# Fitting a nanobody to cytidylate kinase

This site on cytidylate kinase from Syntrophus poses a mixed chemical problem. Nonpolar side chains lie among acidic and basic ones, and a glycine-rich loop offers mostly backbone. A binder has to cover nonpolar surface while compensating the polar groups that it takes away from water.

Target sequence: MKKETRSLDQLVSAQLARWHTRQAAQKKMEEEKPKPCMTISIDPGSGGVEIAKRLASLLGMDLLGSEIIQRIAESSEKSEEAVKSLDEKETSKLNSWLSSLFATQHLTPDEYLRHLTRVVGAIGKYGNAMLLGRGAQYILPRETTFRTRIIAPLDMRIEKAEKARNQSRKDAEDFVLKMEYDRRSFVEQYFHRDVTNPLDYDLVLNTENLSIDAAVATLETAFKAKFKGM

Starting nanobody (VHH): QVQLVESGGGSVQAGGSLRLSCAASGYIDDFFAIAWFRQAPGKGDERVAVIETYFFETNYADSVKGRFTISQDNAKNTVYLQMNSLKPEDTALYYCASTFFLGARGEYDNWGQGTQVTVSS

Folding the sequences together gives this model.
Amino acid sequence: MKKETRSLDQLVSAQLARWHTRQAAQKKMEEEKPKPCMTISIDPGSGGVEIAKRLASLLGMDLLGSEIIQRIAESSEKSEEAVKSLDEKETSKLNSWLSSLFATQHLTPDEYLRHLTRVVGAIGKYGNAMLLGRGAQYILPRETTFRTRIIAPLDMRIEKAEKARNQSRKDAEDFVLKMEYDRRSFVEQYFHRDVTNPLDYDLVLNTENLSIDAAVATLETAFKAKFKGM
Amino acid sequence: QVQLVESGGGSVQAGGSLRLSCAASGYIDDFFAIAWFRQAPGKGDERVAVIETYFFETNYADSVKGRFTISQDNAKNTVYLQMNSLKPEDTALYYCASTFFLGARGEYDNWGQGTQVTVSS
């Protein structure tokens, strides 16, 4: 086990270096298309984090949490570094895709959203990544992305918060509802979408009566079925 | 730089209980996850429990399920490991670790020094 302390900025830098190395390898091997990506919108308390971690390991994908994506998108320097590993042709395709996305979705001009869409779009070009949150399902092309939402009943998620956080039932309920409000507000503000709309996903998985093993197996099968021949 | 400090270790007879504490110098909600590991003599590290602090998911090693409980107390900026029905096999150095995000490789970014737990027959 590694016993060194690392900052979030060091983790971001390591991820940027990993993308650069992958892009160089893909170009040397003359691969035309990157491997597909997965987006996962996780309701807190649904078990979705453990499902995502196991599935990413099983599929050999980079697992990118919202914190890493956010940290890159907040910095103009890191956002530009994230796209610099793309060659000129891929950068042009990314810019064309983003221009079309902003026009067709009527996205509000915003410096953070511009950085976010560039970073997430670049990840889509690098491929083979699992992105948690940040509206990635609304940025990446649907044809090369498997879009998943993991849910569970509100009462179950409140009970988990209560136990894990040593809170009264009322304080746990307030906490969970605020998290839901913040997540819905982010998506509405930036993408003009309802994050709970099932039509925005290829699969919505309710974990109420599914084991983590069953959930992982289901998602692996569905992912492979969508991208048969990858 | 975040510091993690463990306390609550000690000696106990089999069947007894202990509660370990992991105090953080930063806010525990700034981490994605905090976990308890243990290292018994002659064995590698075992992650016995993990809590994803924002998502409030908990997971346990099979060897401790039903006996150990991980929880957090944000007012005290501390994560706990309640250990019940202790067995001699639970004897180990227990230490906590934290990460800003668990990648597919399960890497942790900050580590405590540990607290010894000894369970006698």

All structures and binding effects here are computed predictions, with no experimental measurement behind them. Residues are numbered sequentially along each chain, not by an antibody scheme. Mutations are always in the binder, and each variant is made from and compared with the incumbent, the best design so far.

## 1. N110Y

N110Y is predicted to be harmless but brings no gain, so the starting design stays. At this CDR3 position, asparagine and tyrosine both rest against target T5, and the larger ring finds no new partner. Elsewhere, binder Y95 stops packing against target K3 and binder D109 loses its backbone hydrogen bond to target R6, without evident net cost.

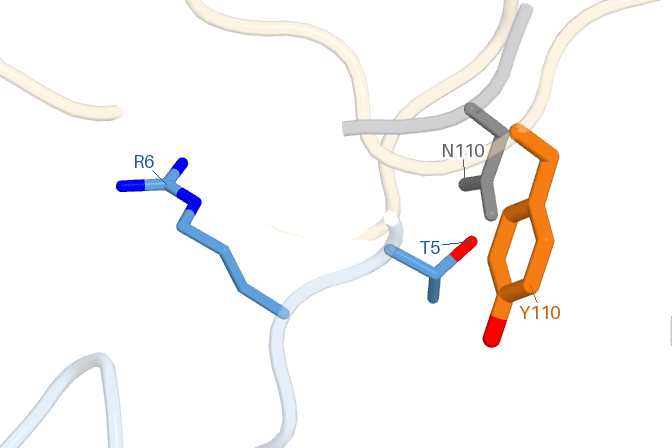
N110Y beside target T5 and R6, with the old side chain gray, the new one orange and target residues blue. Throughout, dashed lines are the polar contacts of just the one model drawn; a bond that most other predictions lack is treated as absent in the text.

## 2. F32H

With F32H, the modelled interaction is about the same, and the mutation is not kept. The CDR1 phenylalanine lies against target V49, whereas histidine hydrogen-bonds to target E67. A nonpolar contact seems to be traded for a polar one of similar worth.

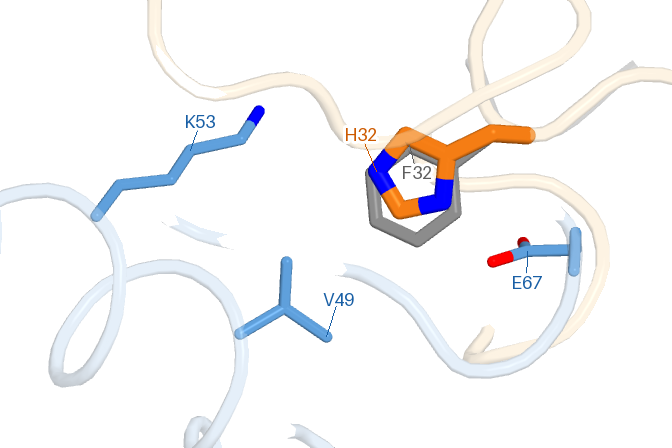
F32H with target V49, K53 and E67.

## 3. F32L+F56D+D109Y+N110I

F32L+F56D+D109Y+N110I makes the modelled interaction much weaker. Binder F56, in CDR2, fills a pocket formed by target P44, G45, R157, K160, A161, R165, F175, V176 and M179. Aspartate forms a salt bridge with R165 but leaves most of that lining uncovered.

Meanwhile, binder L32 loses target V49, Y109 replaces the salt bridge to target R6 with packing, and I110 still meets target T5. The vacated pocket is the likeliest cause, although the mutations are not separated.

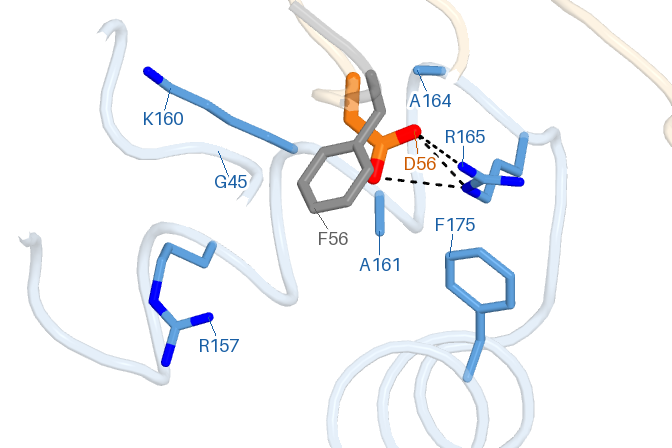
F56D among target residues including A161, A164, R165 and F175.

## 4. F55S+F56W+E57R+N110Y

F55S+F56W+E57R+N110Y is predicted to be very harmful. The variant cannot be placed reliably on the target, so only the old contacts guide us. Binder F55 covers target I42, P44 and V49, F56 occupies the pocket, and E57 hydrogen-bonds to the target backbone from G47 to E50.

Serine removes a ring, tryptophan may crowd the pocket, and arginine cannot accept hydrogen bonds as a carboxylate does. Since N110Y alone is neutral, suspicion falls on these CDR2 changes.

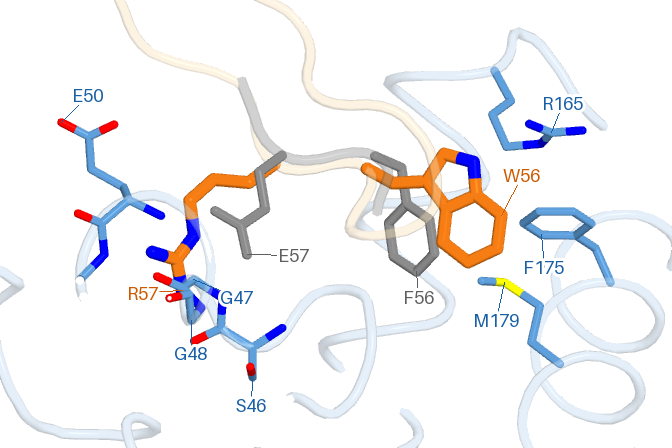
F56W and E57R, laid onto the incumbent's pose, near target G47, G48, E50, F175 and M179.

## 5. F56L

Under F56L alone, the modelled interaction gets much weaker. Leucine still reaches target P44, A161, R165 and F175, but no longer G45, R157, K160, V176 or M179. Binder framework residues S71 and Q72 also lose their hydrogen bonds to target N166, and new contacts from CDR1 and CDR3 do not compensate. Being hydrophobic is apparently not enough: the pocket seems to need the reach and flat face of the ring.

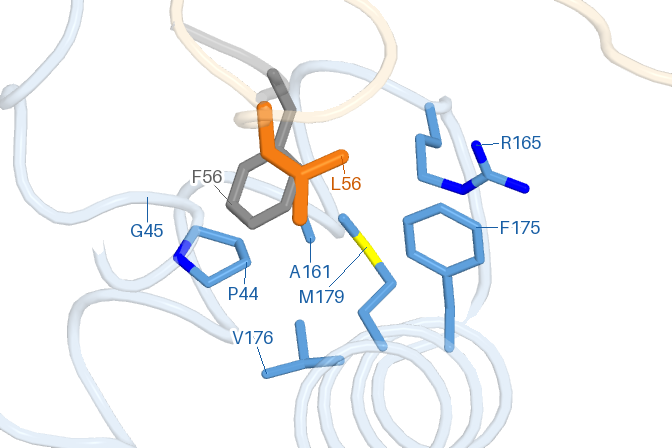
F56L with target P44, A161, R165, F175, V176 and M179.

## 6. D109W

D109W is predicted to be harmful. The CDR3 aspartate holds target R6 through a salt bridge and a backbone hydrogen bond, and also touches target L11. Tryptophan gives all this up and merely grazes target E4, although binder Y108 picks up L11. In CDR2, binder E57 shifts its backbone bonds from target G48 and V49 to S46. The cost may therefore be both local and transmitted across the interface.

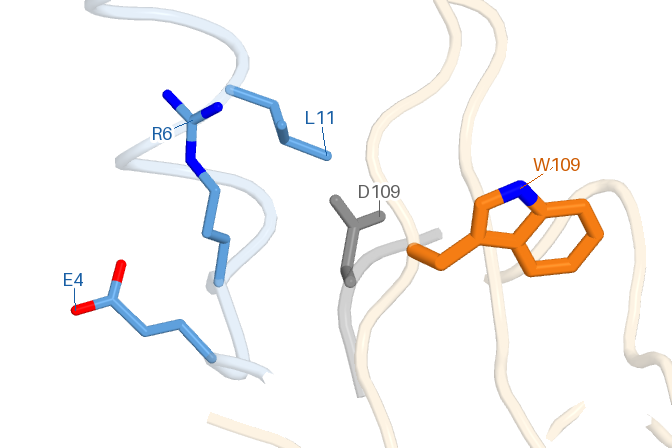
D109W with target E4, R6 and L11.

## 7. D29Y+F32W+T58F+N59H

The modelled interaction gets weaker with D29Y+F32W+T58F+N59H. In CDR1, Y29 exchanges a salt bridge to target R165 for contact with target L8, and W32 leaves target V49 for G65, S66 and E67, hydrogen-bonding to the last. In CDR2, F58 leans on target K163 and A164, while H59 remains against target E50.

Binder D45 also loses its salt bridge to target K3. The added aromatic surface may not repay the lost charge pairs, but no single mutation can be blamed.

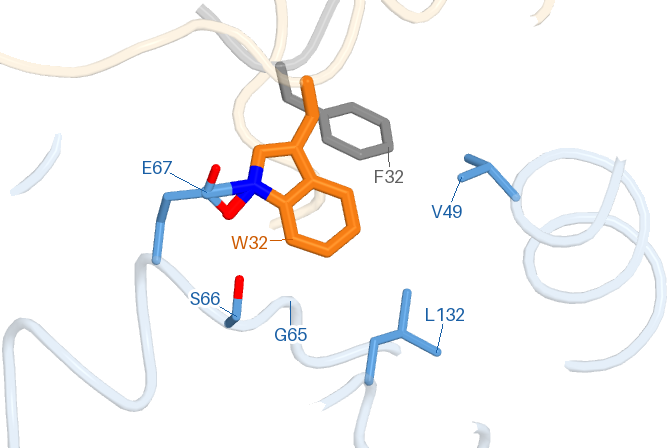
F32W with target V49, G65, S66 and E67.

## 8. Y54F+E57K+F100H+R105Y

Y54F+E57K+F100H+R105Y is predicted to be very harmful, and no trustworthy bound arrangement emerges. In the incumbent, Y54 touches target M179, F100 touches target L8, and R105 has no lasting partner.

E57K is the chief suspect. Backbone NH groups in a glycine-rich loop commonly cradle an anion, and lysine offers the opposite charge. Variant 4 also puts a cation here and fares similarly, but neither variant isolates the change.

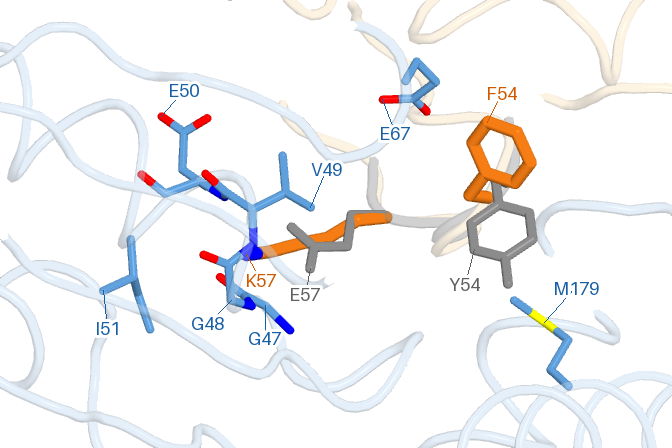
E57K and Y54F, laid onto the incumbent's pose, with target G47, G48, V49, E50 and M179.

## 9. T58K

T58K makes the modelled interaction much weaker, leaving the starting design as the incumbent. The CDR2 threonine only brushes target A164, and lysine makes fuller contact with it, so the contacts do not explain the result. A positive charge near target K163 could be unfavorable, but that is conjecture.

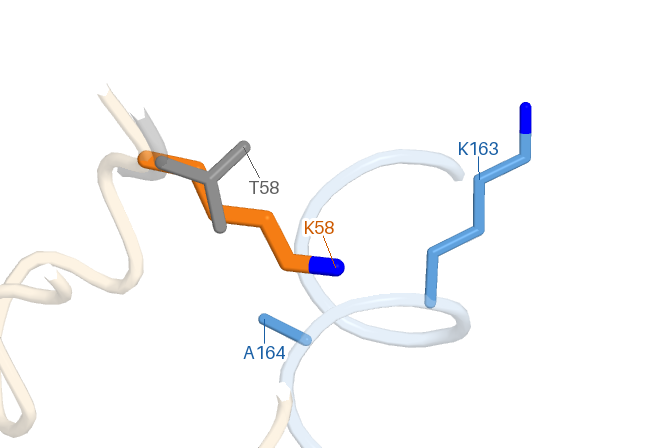
T58K beside target K163 and A164.

## 10. E52Y

With E52Y the modelled interaction gets stronger, and this variant becomes the incumbent. The CDR2 glutamate touches target V49 but puts negative charge close to target E50. Tyrosine keeps the V49 contact, lies against E50 and hydrogen-bonds to it. Binder framework R47 now forms a salt bridge with E50 as well.

Relief of repulsion plausibly drives the gain. It comes despite the loss of the salt bridge from binder D45 to target K3 and of hydrogen bonds to the backbone of target G47 and R6.

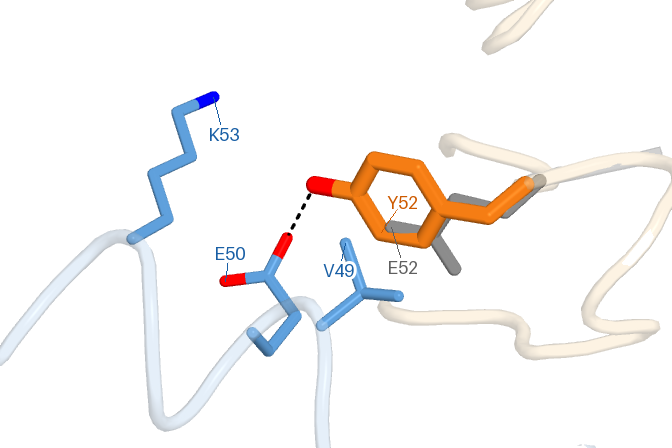
E52Y with target V49, E50 and K53.

## 11. D109E

D109E, made on the E52Y background, is predicted to be harmless and is not retained. Aspartate has a salt bridge to target R6, whereas the longer glutamate packs against R6 and makes a backbone hydrogen bond with target T5. Both touch target L11. This stretch of the target seems to accept more than one arrangement.

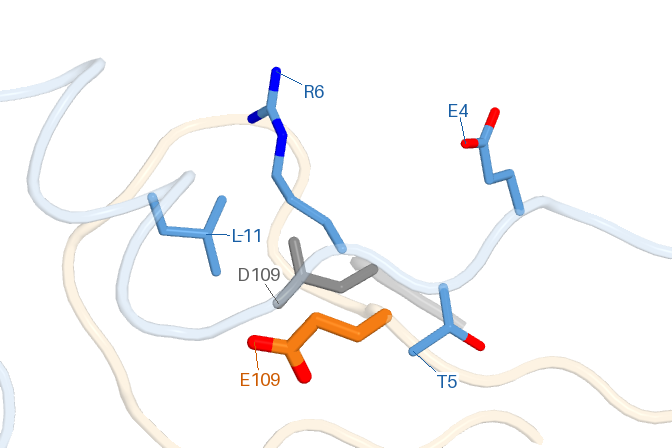
D109E with target E4, T5, R6 and L11.

## 12. F32K

F32K leaves the modelled interaction essentially unchanged, and the incumbent stands. Like histidine earlier, lysine turns from target V49 toward E67. CDR3 adjusts too: binder L102 gains contacts with target V49 and E67, while D109 loses target L11. Position 32 appears not to require a ring.

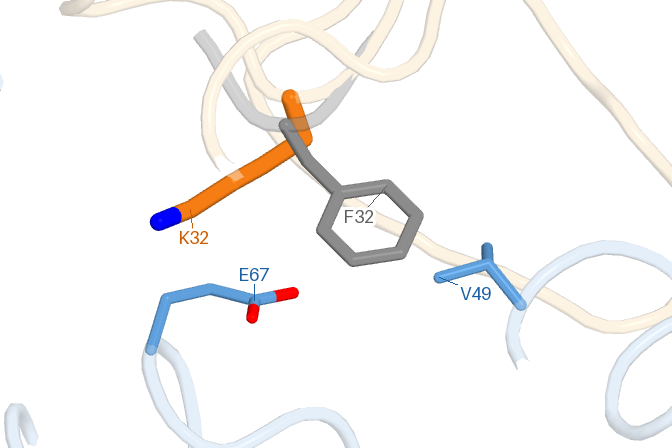
F32K with target V49 and E67.

## 13. E107D

E107D is predicted to be neutral, so the incumbent is unchanged. Binder E107, in CDR3, pairs with target R6 in the starting design but has no stable partner in the incumbent. Aspartate restores that salt bridge to no clear benefit, perhaps because the attraction only just repays the water that both charges shed.

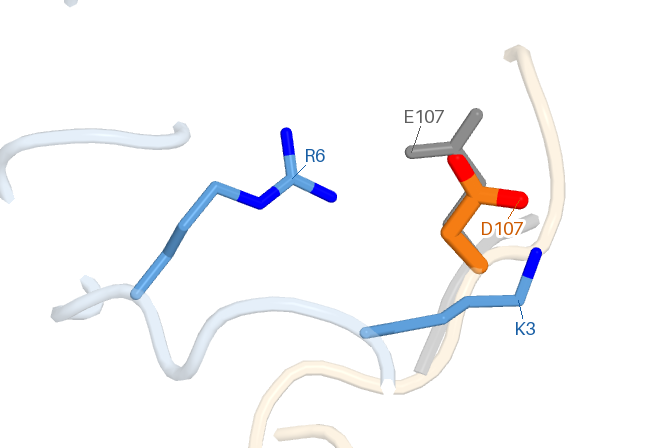
E107D near target K3 and R6.

## 14. Y52V+N59Q+F101V+N110Q

The modelled interaction holds steady with Y52V+N59Q+F101V+N110Q, which is not adopted. V52 keeps target V49 but loses target E50, and the salt bridge from binder R47 disappears. Q59 still meets E50, V101 trades target L8 for E67 while keeping L11 and I68, and Q110 stays marginal.

Losing the tyrosine at no net cost suggests that removing the acid at position 52 matters more than adding a hydrogen bond, although the other mutations could be compensating.

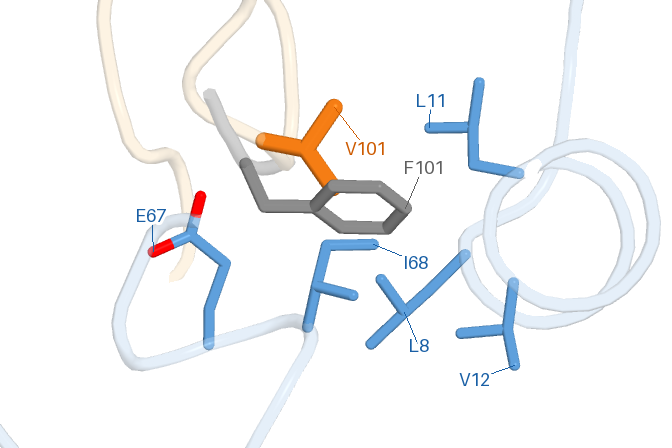
F101V with target L8, L11, V12, E67 and I68.

## 15. Y52H+F55Y+G103S+N110I

Y52H+F55Y+G103S+N110I is predicted to be harmless, without displacing the incumbent. H52 retains only target V49, again hinting that several nonacidic residues can serve here. Y55 reproduces the phenylalanine's contacts with target I42, P44 and V49 and its backbone hydrogen bond to G45. Binder S103 and I110 scarcely reach the target.

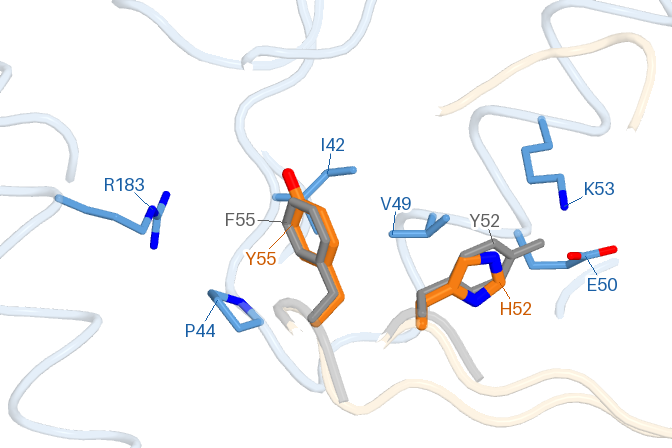
F55Y and Y52H with target I42, P44, V49, E50 and K53.

## 16. F55Y+L102I+G103T+E107D

F55Y+L102I+G103T+E107D is predicted to be helpful, and all four mutations join E52Y in the incumbent. In CDR3, L102 touches target L63 and shares a backbone hydrogen bond with target G65. Isoleucine gives up that bond but spreads across target K53, L63 and L132. Binder Y55 keeps the old contacts, T103 is peripheral, and D107 has no steady partner.

Elsewhere, binder Y54 gains target P44, F101 gains target R71, and D109 recovers its backbone bond to target R6. A better fit of the branched isoleucine is a reasonable inference, but the credit belongs to the combination.

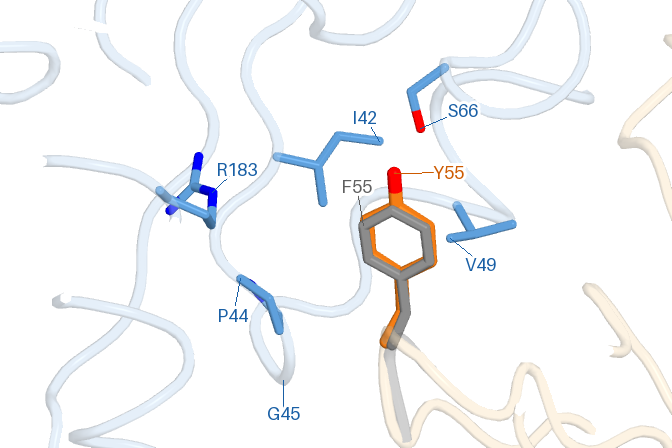
F55Y with target I42, P44, G45, V49, S66 and R183.

## 17. V50A+N59D+I102F+D109Y

With V50A+N59D+I102F+D109Y, the modelled interaction gets weaker and the incumbent stays. Binder D59 places an acid near target E50, which loses its salt bridge to binder R47 and its contacts with binder Y52. This looks like a return of the repulsion relieved in variant 10.

The other mutations may contribute. Binder A50 withdraws from a faint contact, F102 loses target L132 while gaining a backbone bond to target L63, and Y109 adds packing against target R6.

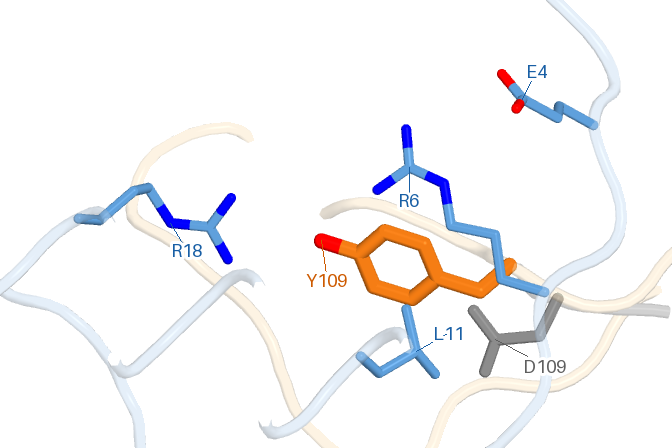
D109Y with target E4, R6, L11 and R18.

## What this target wants

The best design overall is variant 16, which carries E52Y+F55Y+L102I+G103T+E107D. Its modelled interaction is much stronger than that of the starting design, and its interface is predicted with confidence.

Final sequence: QVQLVESGGGSVQAGGSLRLSCAASGYIDDFFAIAWFRQAPGKGDERVAVIYTYYFETNYADSVKGRFTISQDNAKNTVYLQMNSLKPEDTALYYCASTFFITARGDYDNWGQGTQVTVSS

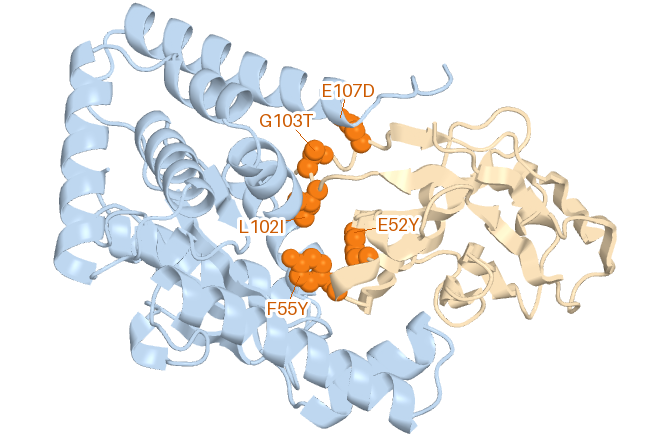
The final complex, with the target pale blue, the binder pale orange and side chains that differ from the start as orange spheres.

The predictions favor an interface anchored by CDR2. The clearest requirement is phenylalanine at binder position 56, filling the pocket that includes target P44, F175 and M179. Beside it, they favor phenylalanine or tyrosine at 55 and glutamate at 57 against the glycine-rich loop, although the evidence for both comes from combined mutations. Positions 52 and 59 face target E50 and are best left uncharged, with tyrosine at 52 predicted to help on its own.

CDR3 supplies a second, largely nonpolar patch, with F100 and F101 against target L8 and L11, and I102 against target L63 and L132. Aspartate or glutamate suits binder position 109, near target R6, while positions 32, 107 and 110 tolerate the single substitutions tried.

The predictions argue against a smaller side chain at 56, lysine at 58, tryptophan at 109 and acids facing target E50. With less certainty, they also disfavor a positive charge at 57.